Q: What surface does this 91-residue minibinder cover on its target, the C-terminal domain of the SAGA complex subunit Sgf29 from Schizosaccharomyces pombe?

Target: NTVTFTPGMSVAFKLPYTRHNEGGDWIQCIIIKVTGEGAKQRFEVQDPEPDDDGNAGQIYKTTANHLIQIPAKGTPLPPISPKTNVLARYPETTTFYRAEVIRTLPDGSCKLRFEGEEEVGKETVVERHLVLEYNG

Starting binder: NEQVRRAIRKLRRLIQLFLRGLFRLRRGNEGARQEIRQELNREIQKIQQFEQQYQQQGQQDPQIERMFERAAELIERFRRLAQRLEQEEQQ

Modelled complex:
């Protein structure tokens, strides 16, 4: 993967594993700082949503292996084959979860089945740029 | 309208946190589920308090009302899921 991460870029950021977050959720953040070079690069990313009091979102320090670029809306992207496992942003959230692609719809969006969905068998439509290829 | 936009953002955040909680509740181990249920019950209280404040202001915005209806649906889904998981743990 040849993505160069720069400040201002939207990314899915893998939250650290904890007792309450066994799956390692990926949340949408913005890169606010990059330091170092090559494999030694370190990043500061920030949740763009304010907290309950209206204060700036939490800042996390991380490395490139915990980041996946979120393409801008309108970016030309290849369709994803059925049965491919992906990370996709769940509607009404800024959290990416594992899902399986069922098919690409005529407008380019993906019909997915999210892993861990409480309603068994539910199919959900997500815009293509919010569906991230993932090898994990 | 700035006040409407702020209310939508706050309600969207509350709904998002609740949805995250539902996913974690289904995936979590037994100890994590107890803590997640407690968190979700606190989030329900926040949503209900916000709804009361919104109603006291007398303004009615169709999008905000639909979001409260959505939240009520999610709360019902939480209660059913919690009950199902409790039954499974007793087997």
């Amino acid at each position: 993967n040849t993505v160069t991460f720069t400040p201002g870029m939207s990314v899915a950021f893998k939250l650290p594993y904890t007792r309450h977050n066994e799956g390692g959720d990926w949340i949408q953040c913005i890169i606010i700082k990059v330091t170092g070079e090559g494999a030694k690069q370190r990043f500061e990313v920030q949740d763009p949503e304010p907290d309950d009091d209206g204060n700036a979102g939490q800042i996390y320090k991380t490395t490139a292996n915990h980041l996946i670029q979120i393409p801008a809306k309108g970016t030309p992207l290849p369709p994803i084959s059925p049965k491919t496992n992906v990370l996709a942003r769940y509607p009404e959230t800024t959290t990416f979860y594992r899902a399986e692609v069922i098919r690409t719809l005529p407008d380019g969006s993906c019909k997915l089945r999210f892993e861990g969905e409480e309603e068994v068998g539910k199919e959900t439509v997500v815009e293509r740029h919010l569906v991230l290829e993932y090898n994990g | 309208n700035e006040q409407v936009r702020r209310a939508i953002r706050k309600l969207r955040r509350l709904i998002q946190l609740f949805l995250r909680g539902l996913f974690r509740l289904r995936r979590g181990n037994e100890g994590a589920r107890q803590e997640i249920r407690q968190e979700l019950n606190r989030e329900i209280q926040k949503i209900q308090q916000f709804e009361q404040q919104y109603q006291q202001q007398g303004q009615q915005d169709p999008q905000i009302e639909r979001m409260f209806e959505r939240a009520a649906e999610l709360i019902e889904r939480f209660r059913r899921l919690a009950q199902r998981l409790e039954q499974e743990e007793q087997q």

A: It covers a patch formed by target Tyr90, Tyr97 and Thr93 to Thr95, bordered by acidic residues. The binder's first helix crosses the patch, with the other two helices at its edges. All structures and binding outcomes here are computed, not measured.

Q: What does p.Gln16Asn + p.Phe23Tyr + p.Arg26Gly + p.Ala32Gln do to the binder?

A: This variant is predicted to bind far worse. Originally, binder Gln16 hydrogen-bonds to target Thr94, Phe23 lies against the two target tyrosines, and Arg26 bonds to the target Glu118 backbone. The variant cannot be placed reliably, so its contacts are unknown.

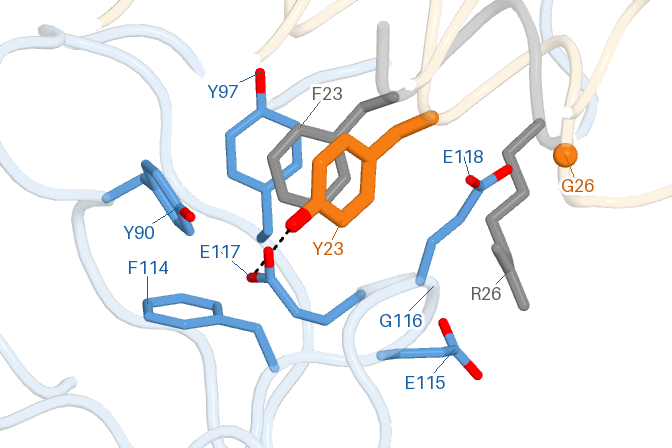
Mutations p.Phe23Tyr + p.Arg26Gly, old side chains gray and new orange, with target residues including Tyr90, Tyr97 and Glu118 in blue. Dashes in these pictures mark polar contacts in a single prediction; some don't hold up in repeat predictions, and the text doesn't count them.

Q: What about p.Arg5Glu?

A: The modelled interface deteriorates. Neither side chain at this first-helix position steadily touches the target, though salt bridges to target Asp25 and Glu92 disappear elsewhere. Added negative charge may suit this acidic surface poorly.

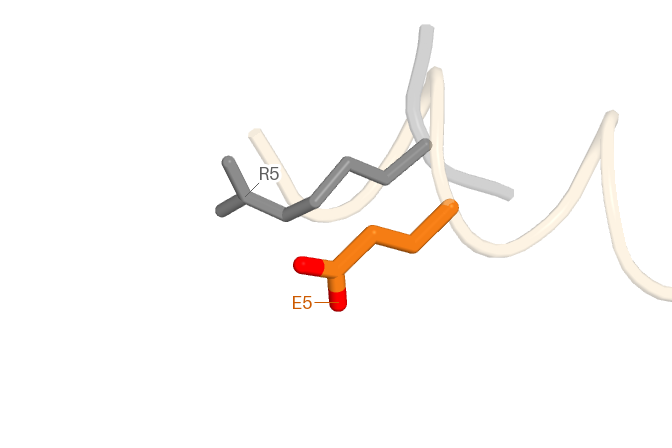
Mutation p.Arg5Glu, with no target residue close enough to draw.

Q: And p.Phe23Leu + p.Ala32Glu + p.Ala71Gly + p.Arg77Trp?

A: This is expected to be a stronger binder and becomes the best design so far. Third-helix Trp77 trades arginine's salt bridges for packing along target Gly116, Glu117, Glu119 and Val120, plus a hydrogen bond to the Gly116 backbone. Binder Leu23 keeps only target Tyr97, Glu32 nears the like-charged target Glu22, and Gly71 makes no steady contact. The broad indole may help, but the pose shifts and no mutation is isolated.

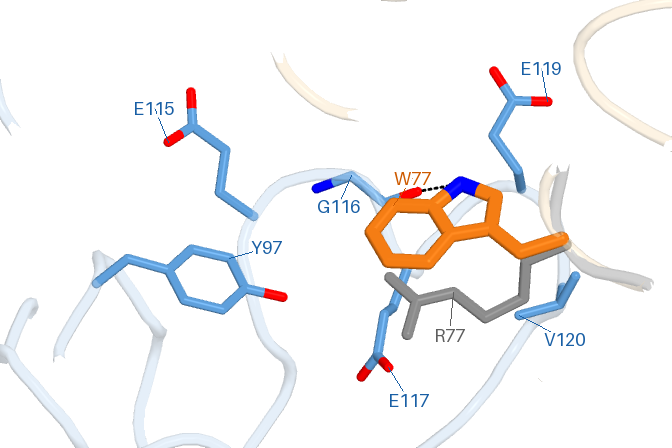
Mutation p.Arg77Trp near target Gly116, Glu117 and Val120, with the old binder laid onto the new pose.

Q: What happens on adding p.Gln16Thr?

A: The modelled interface improves greatly, making this the best design so far. Like glutamine, first-helix Thr16 rests against target Thr93 and hydrogen-bonds to the Thr94 backbone, although the side-chain bond goes. Its compact shape may seat the helix better: binder Arg12 now reaches target Thr94, and Leu19 reaches target Thr93.

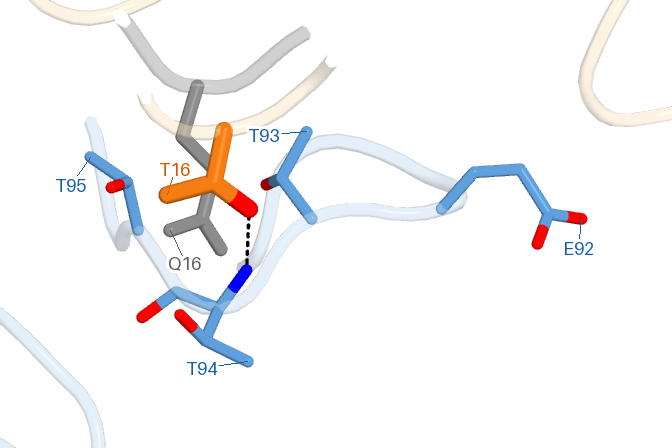
Mutation p.Gln16Thr beside target Glu92 to Thr95.

Q: How does p.Thr16Tyr + p.Arg20Gln + p.Leu23Phe + p.Glu32Ala fare?

A: It is predicted to bind much worse. Binder Tyr16 meets target Thr95 without threonine's backbone bond, and Gln20 exchanges target Ile27 and Thr95 for a hydrogen bond to Asp25. Binder Phe23 retains target Tyr97, while Ala32 loses a bond to target Asn21. Tyrosine may be too bulky here, though any of these changes could contribute.

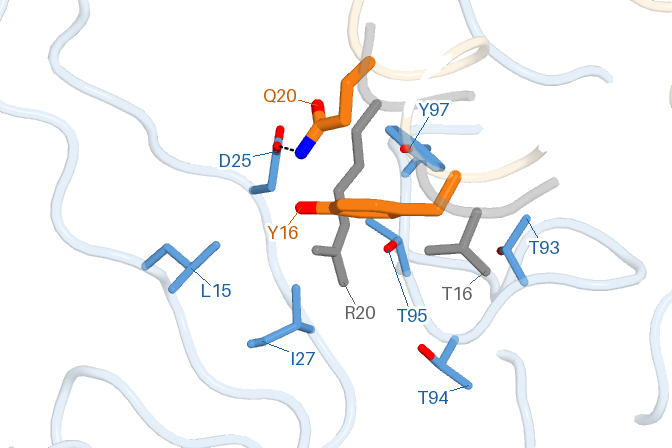
Mutations p.Thr16Tyr + p.Arg20Gln with target Asp25, Ile27 and Thr95.

Q: What of p.Val4Ala + p.Leu23Met + p.Arg26Gly + p.Asp61Asn?

A: A weaker binder is expected. Removing the binder's Arg26 side chain costs a hydrogen bond to target Tyr97 and packing against Glu115 and Gly116, a plausible cause. Binder Met23 still meets target Tyr97, and positions 4 and 61 remain off the interface.

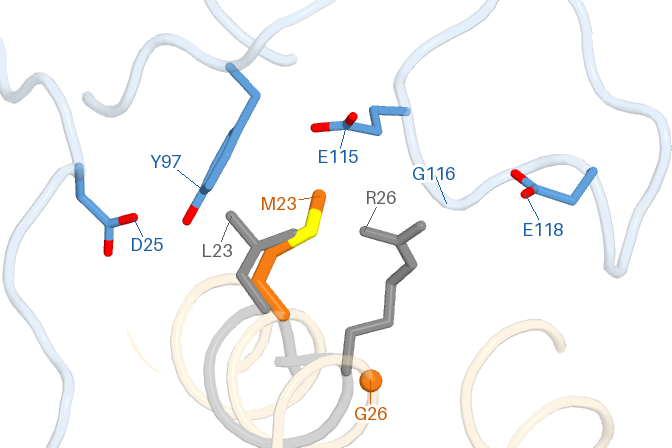
Mutations p.Leu23Met + p.Arg26Gly with target Tyr97, Glu115 and Gly116.

Q: And p.Asn29Pro?

A: Predicted binding is about the same, so it is not adopted. This binder loop position gains contact with target His20, while binder Trp77 loses its backbone bond to target Gly116.

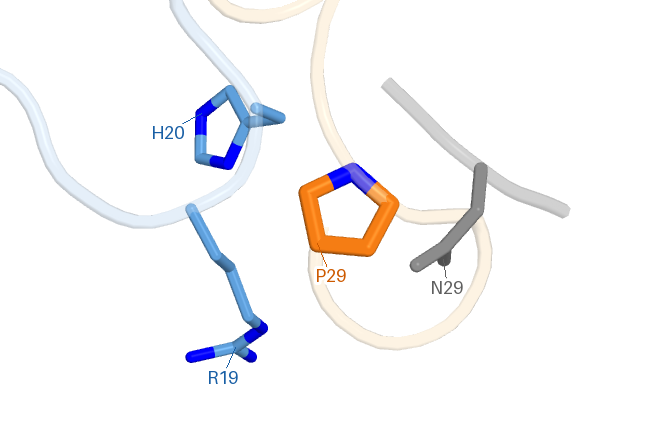
Mutation p.Asn29Pro near target Arg19 and His20.

Q: What does p.Arg26Asn + p.Arg27Lys + p.Glu32Ser + p.Trp77His do?

A: The modelled interface deteriorates sharply. Binder Asn26 and Ser32 only graze the target where their predecessors made hydrogen bonds, and Lys27 lacks arginine's salt bridge to target Asp25. Binder His77 keeps the bond to target Gly116 but packs less widely. Together, the smaller side chains probably lack reach.

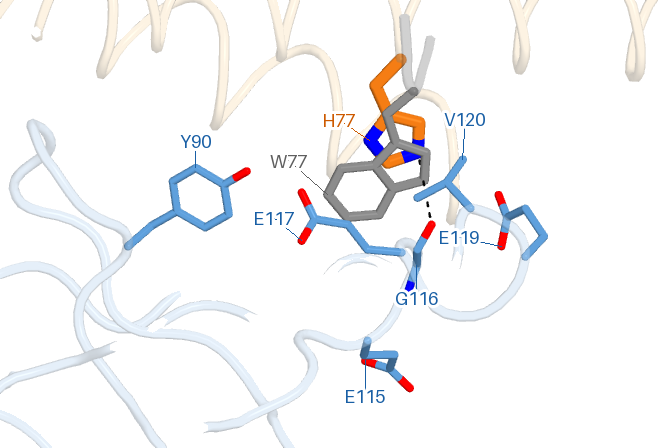
Mutation p.Trp77His beside target Gly116 and Glu117.

Q: How about p.Thr16Phe + p.Arg20Gln + p.Leu23Ile + p.Trp77Arg?

A: It is expected to be a far weaker binder. It replaces the residues that bond to target Thr94, Thr95 and Gly116, and one resting on Tyr97. No dependable pose emerges, so new contacts cannot explain the result.

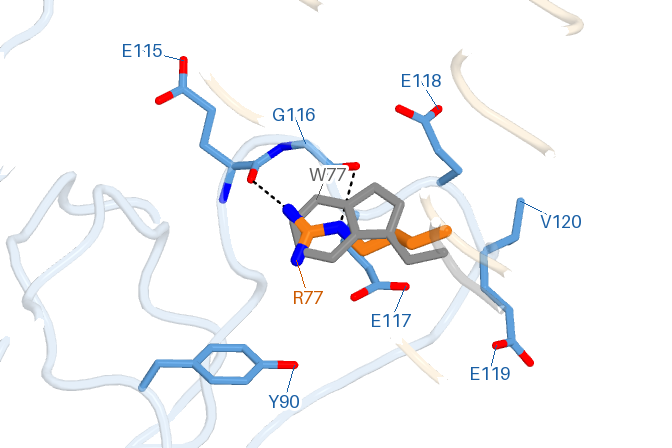
Mutation p.Trp77Arg with target Tyr90 and Glu115 to Val120.

Q: And p.Arg42Gln?

A: The modelled interface is about as good as before, and the best design so far stands. Neither residue at this second-helix position makes lasting target contact.

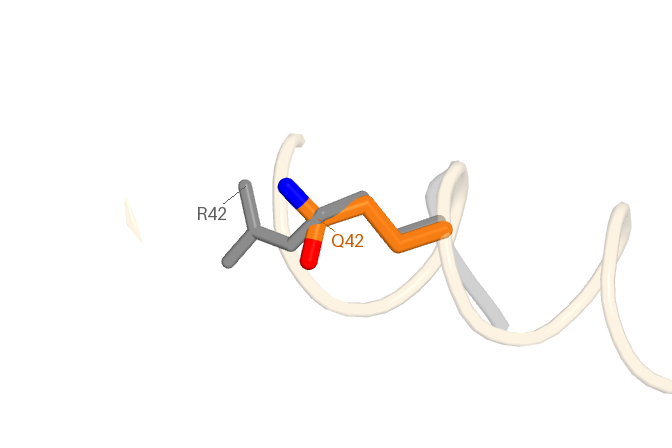
Mutation p.Arg42Gln, with no target residue near enough to show.

Q: What comes of p.Leu19Val + p.Gly28Gln + p.Glu76Phe + p.Trp77Asn?

A: The variant is predicted to bind worse. Binder Val19 stays on the central patch, swapping target Thr95 for Tyr97, while positions 28 and 76 are marginal before and after. Binder Asn77 merely brushes target Val120, so losing tryptophan's packing and hydrogen bond may matter.

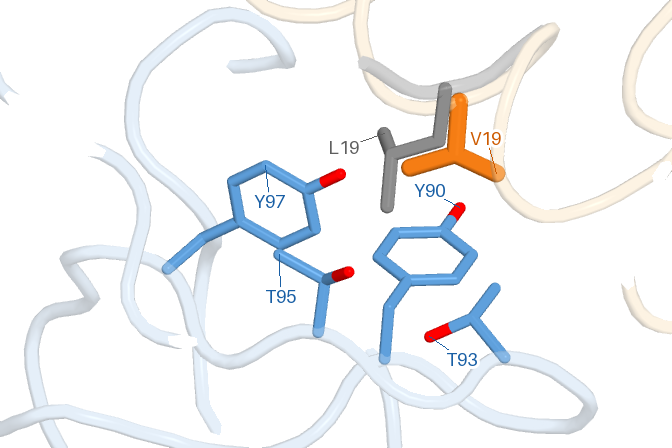
Mutation p.Leu19Val among target Tyr90, Thr93, Thr95 and Tyr97.

Q: What about p.Leu19Asp?

A: A much weaker binder is expected. First-helix Leu19 nestles against target Tyr90, Thr93 and Thr95. Aspartate hydrogen-bonds to target Thr95 and Tyr97 but leaves Tyr90, and the pose shifts. Those bonds probably cannot repay the cost of burying a charge in place of a hydrophobic group.

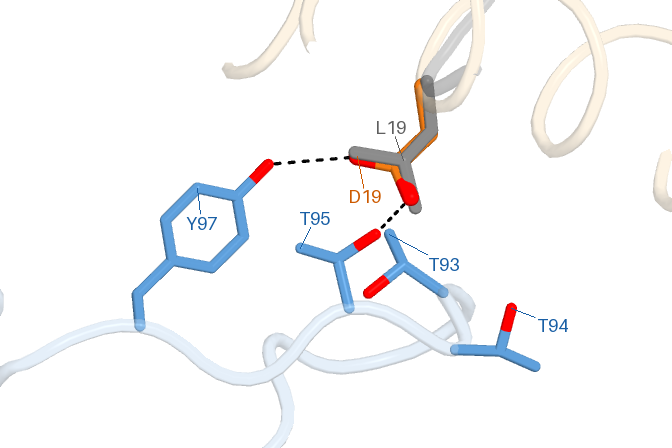
Mutation p.Leu19Asp near target Thr95 and Tyr97, with the old binder laid onto the new pose.

Q: And p.Ile15Leu + p.Asn29Pro + p.Arg42Gln + p.Pro62Glu?

A: This variant is predicted to bind better and becomes the best design so far. Binder Leu15, like isoleucine, only skims target Glu92 and Thr93, and the other sites have no steady contact, so their contacts do not explain the gain. Elsewhere, binder Arg26 and Arg27 gain salt bridges to target Glu118 and Glu115, respectively. The mutations at 29 and 42 are each neutral alone, hinting at the other two or the combination.

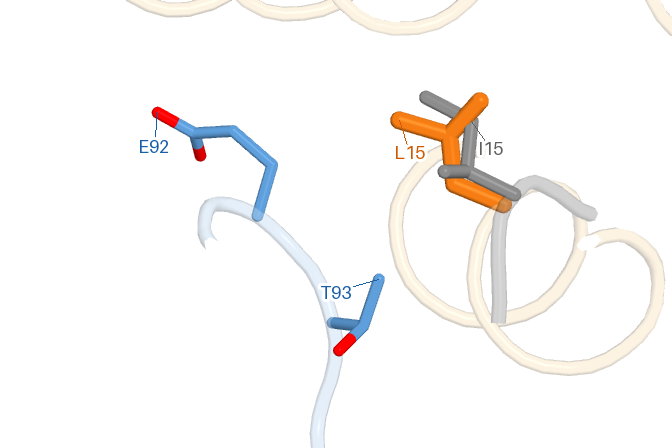
Mutation p.Ile15Leu beside target Glu92 and Thr93.

Q: How does p.Arg13His + p.Thr16Tyr + p.Arg26His + p.Arg70Pro compare?

A: The modelled interface deteriorates greatly. In a shifted pose, binder His13 gains hydrogen bonds to target Pro50 and Asp52, and Tyr16 abandons target Thr93 and Thr94 for Asp47. Binder His26 loses arginine's salt bridges, while Pro70 keeps target Pro91 but loses Tyr90 and Glu92. Proline may also distort the third helix.

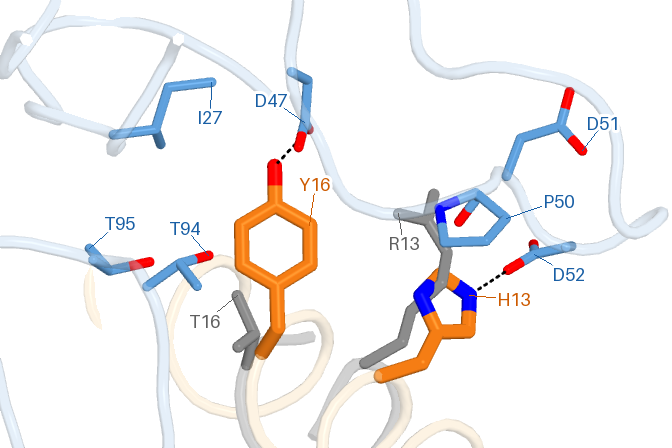
Mutations p.Arg13His + p.Thr16Tyr with target Asp47, Pro50, Asp52 and Thr94.

Q: What of p.Leu19Asn + p.Leu23Trp + p.Arg26Thr + p.Arg80Ile?

A: It is predicted to bind far worse. Binder Asn19 hydrogen-bonds to target Tyr97 but loses Thr93 and Thr95. Binder Thr26 gives up the salt bridges, and Ile80 leaves target Val120. Wider packing by binder Trp23, extending to target Phe114 through Gly116, apparently cannot compensate.

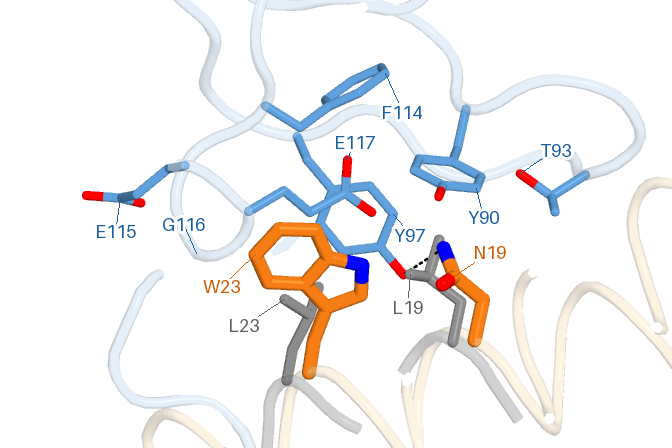
Mutations p.Leu19Asn + p.Leu23Trp with target Tyr90, Tyr97 and Phe114.

Q: What does p.Arg66Tyr do?

A: The result is expected to be a weaker binder. Third-helix Tyr66 lies against target Glu92, which arginine hardly reaches. Losses elsewhere may outweigh this: binder Arg70 leaves target Tyr90, and Arg26 loses its salt bridge to target Glu118.

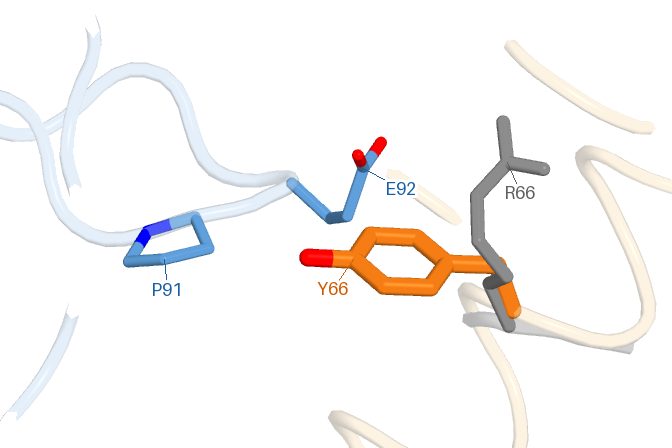
Mutation p.Arg66Tyr near target Pro91 and Glu92.

Q: And p.Arg66Gln?

A: Predicted binding is essentially unchanged, and the mutation is not kept. Glutamine grazes target Glu92 as arginine does, suggesting that positive charge is dispensable here.

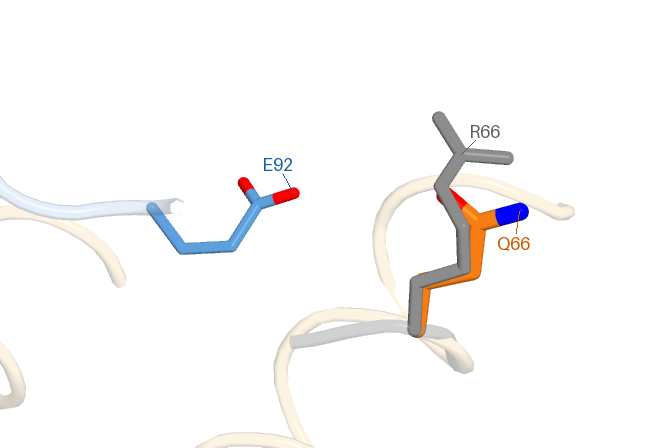
Mutation p.Arg66Gln near target Glu92.

Q: Which design is best overall?

A: It is this one: NEQVRRAIRKLRRLLTLFLRGLLRLRRGPEGERQEIRQELNQEIQKIQQFEQQYQQQGQQDEQIERMFERGAELIEWFRRLAQRLEQEEQQ

It carries p.Ile15Leu + p.Gln16Thr + p.Phe23Leu + p.Asn29Pro + p.Ala32Glu + p.Arg42Gln + p.Pro62Glu + p.Ala71Gly + p.Arg77Trp. It is predicted to bind far better than the start, with a confidently modelled interface.

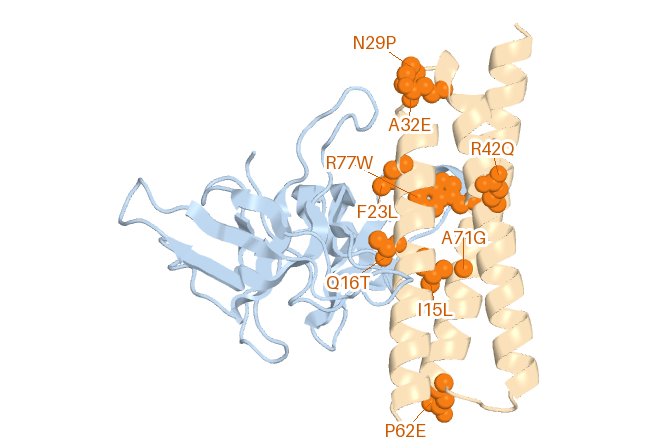
The final complex, target pale blue and binder pale orange, with side chains that differ from the start as orange spheres.

Q: What does this target want from a binder?

A: The predictions most clearly favor compact Thr16 bonding to the target Thr94 backbone, and hydrophobic Leu19 against the target's tyrosines and threonines. Single mutations support both. Combined mutations suggest, less firmly, binder Leu23 on target Tyr97, a broad Trp77 along target Gly116, and long, positive side chains such as binder Arg26 and Arg27 reaching the acidic rim.

They disfavor aspartate at binder position 19, glutamate at 5 and tyrosine at 66. Variants with an aromatic at 16, a shorter residue at 26 or a replacement for Trp77 are also consistently predicted to bind worse, though each carries other mutations too.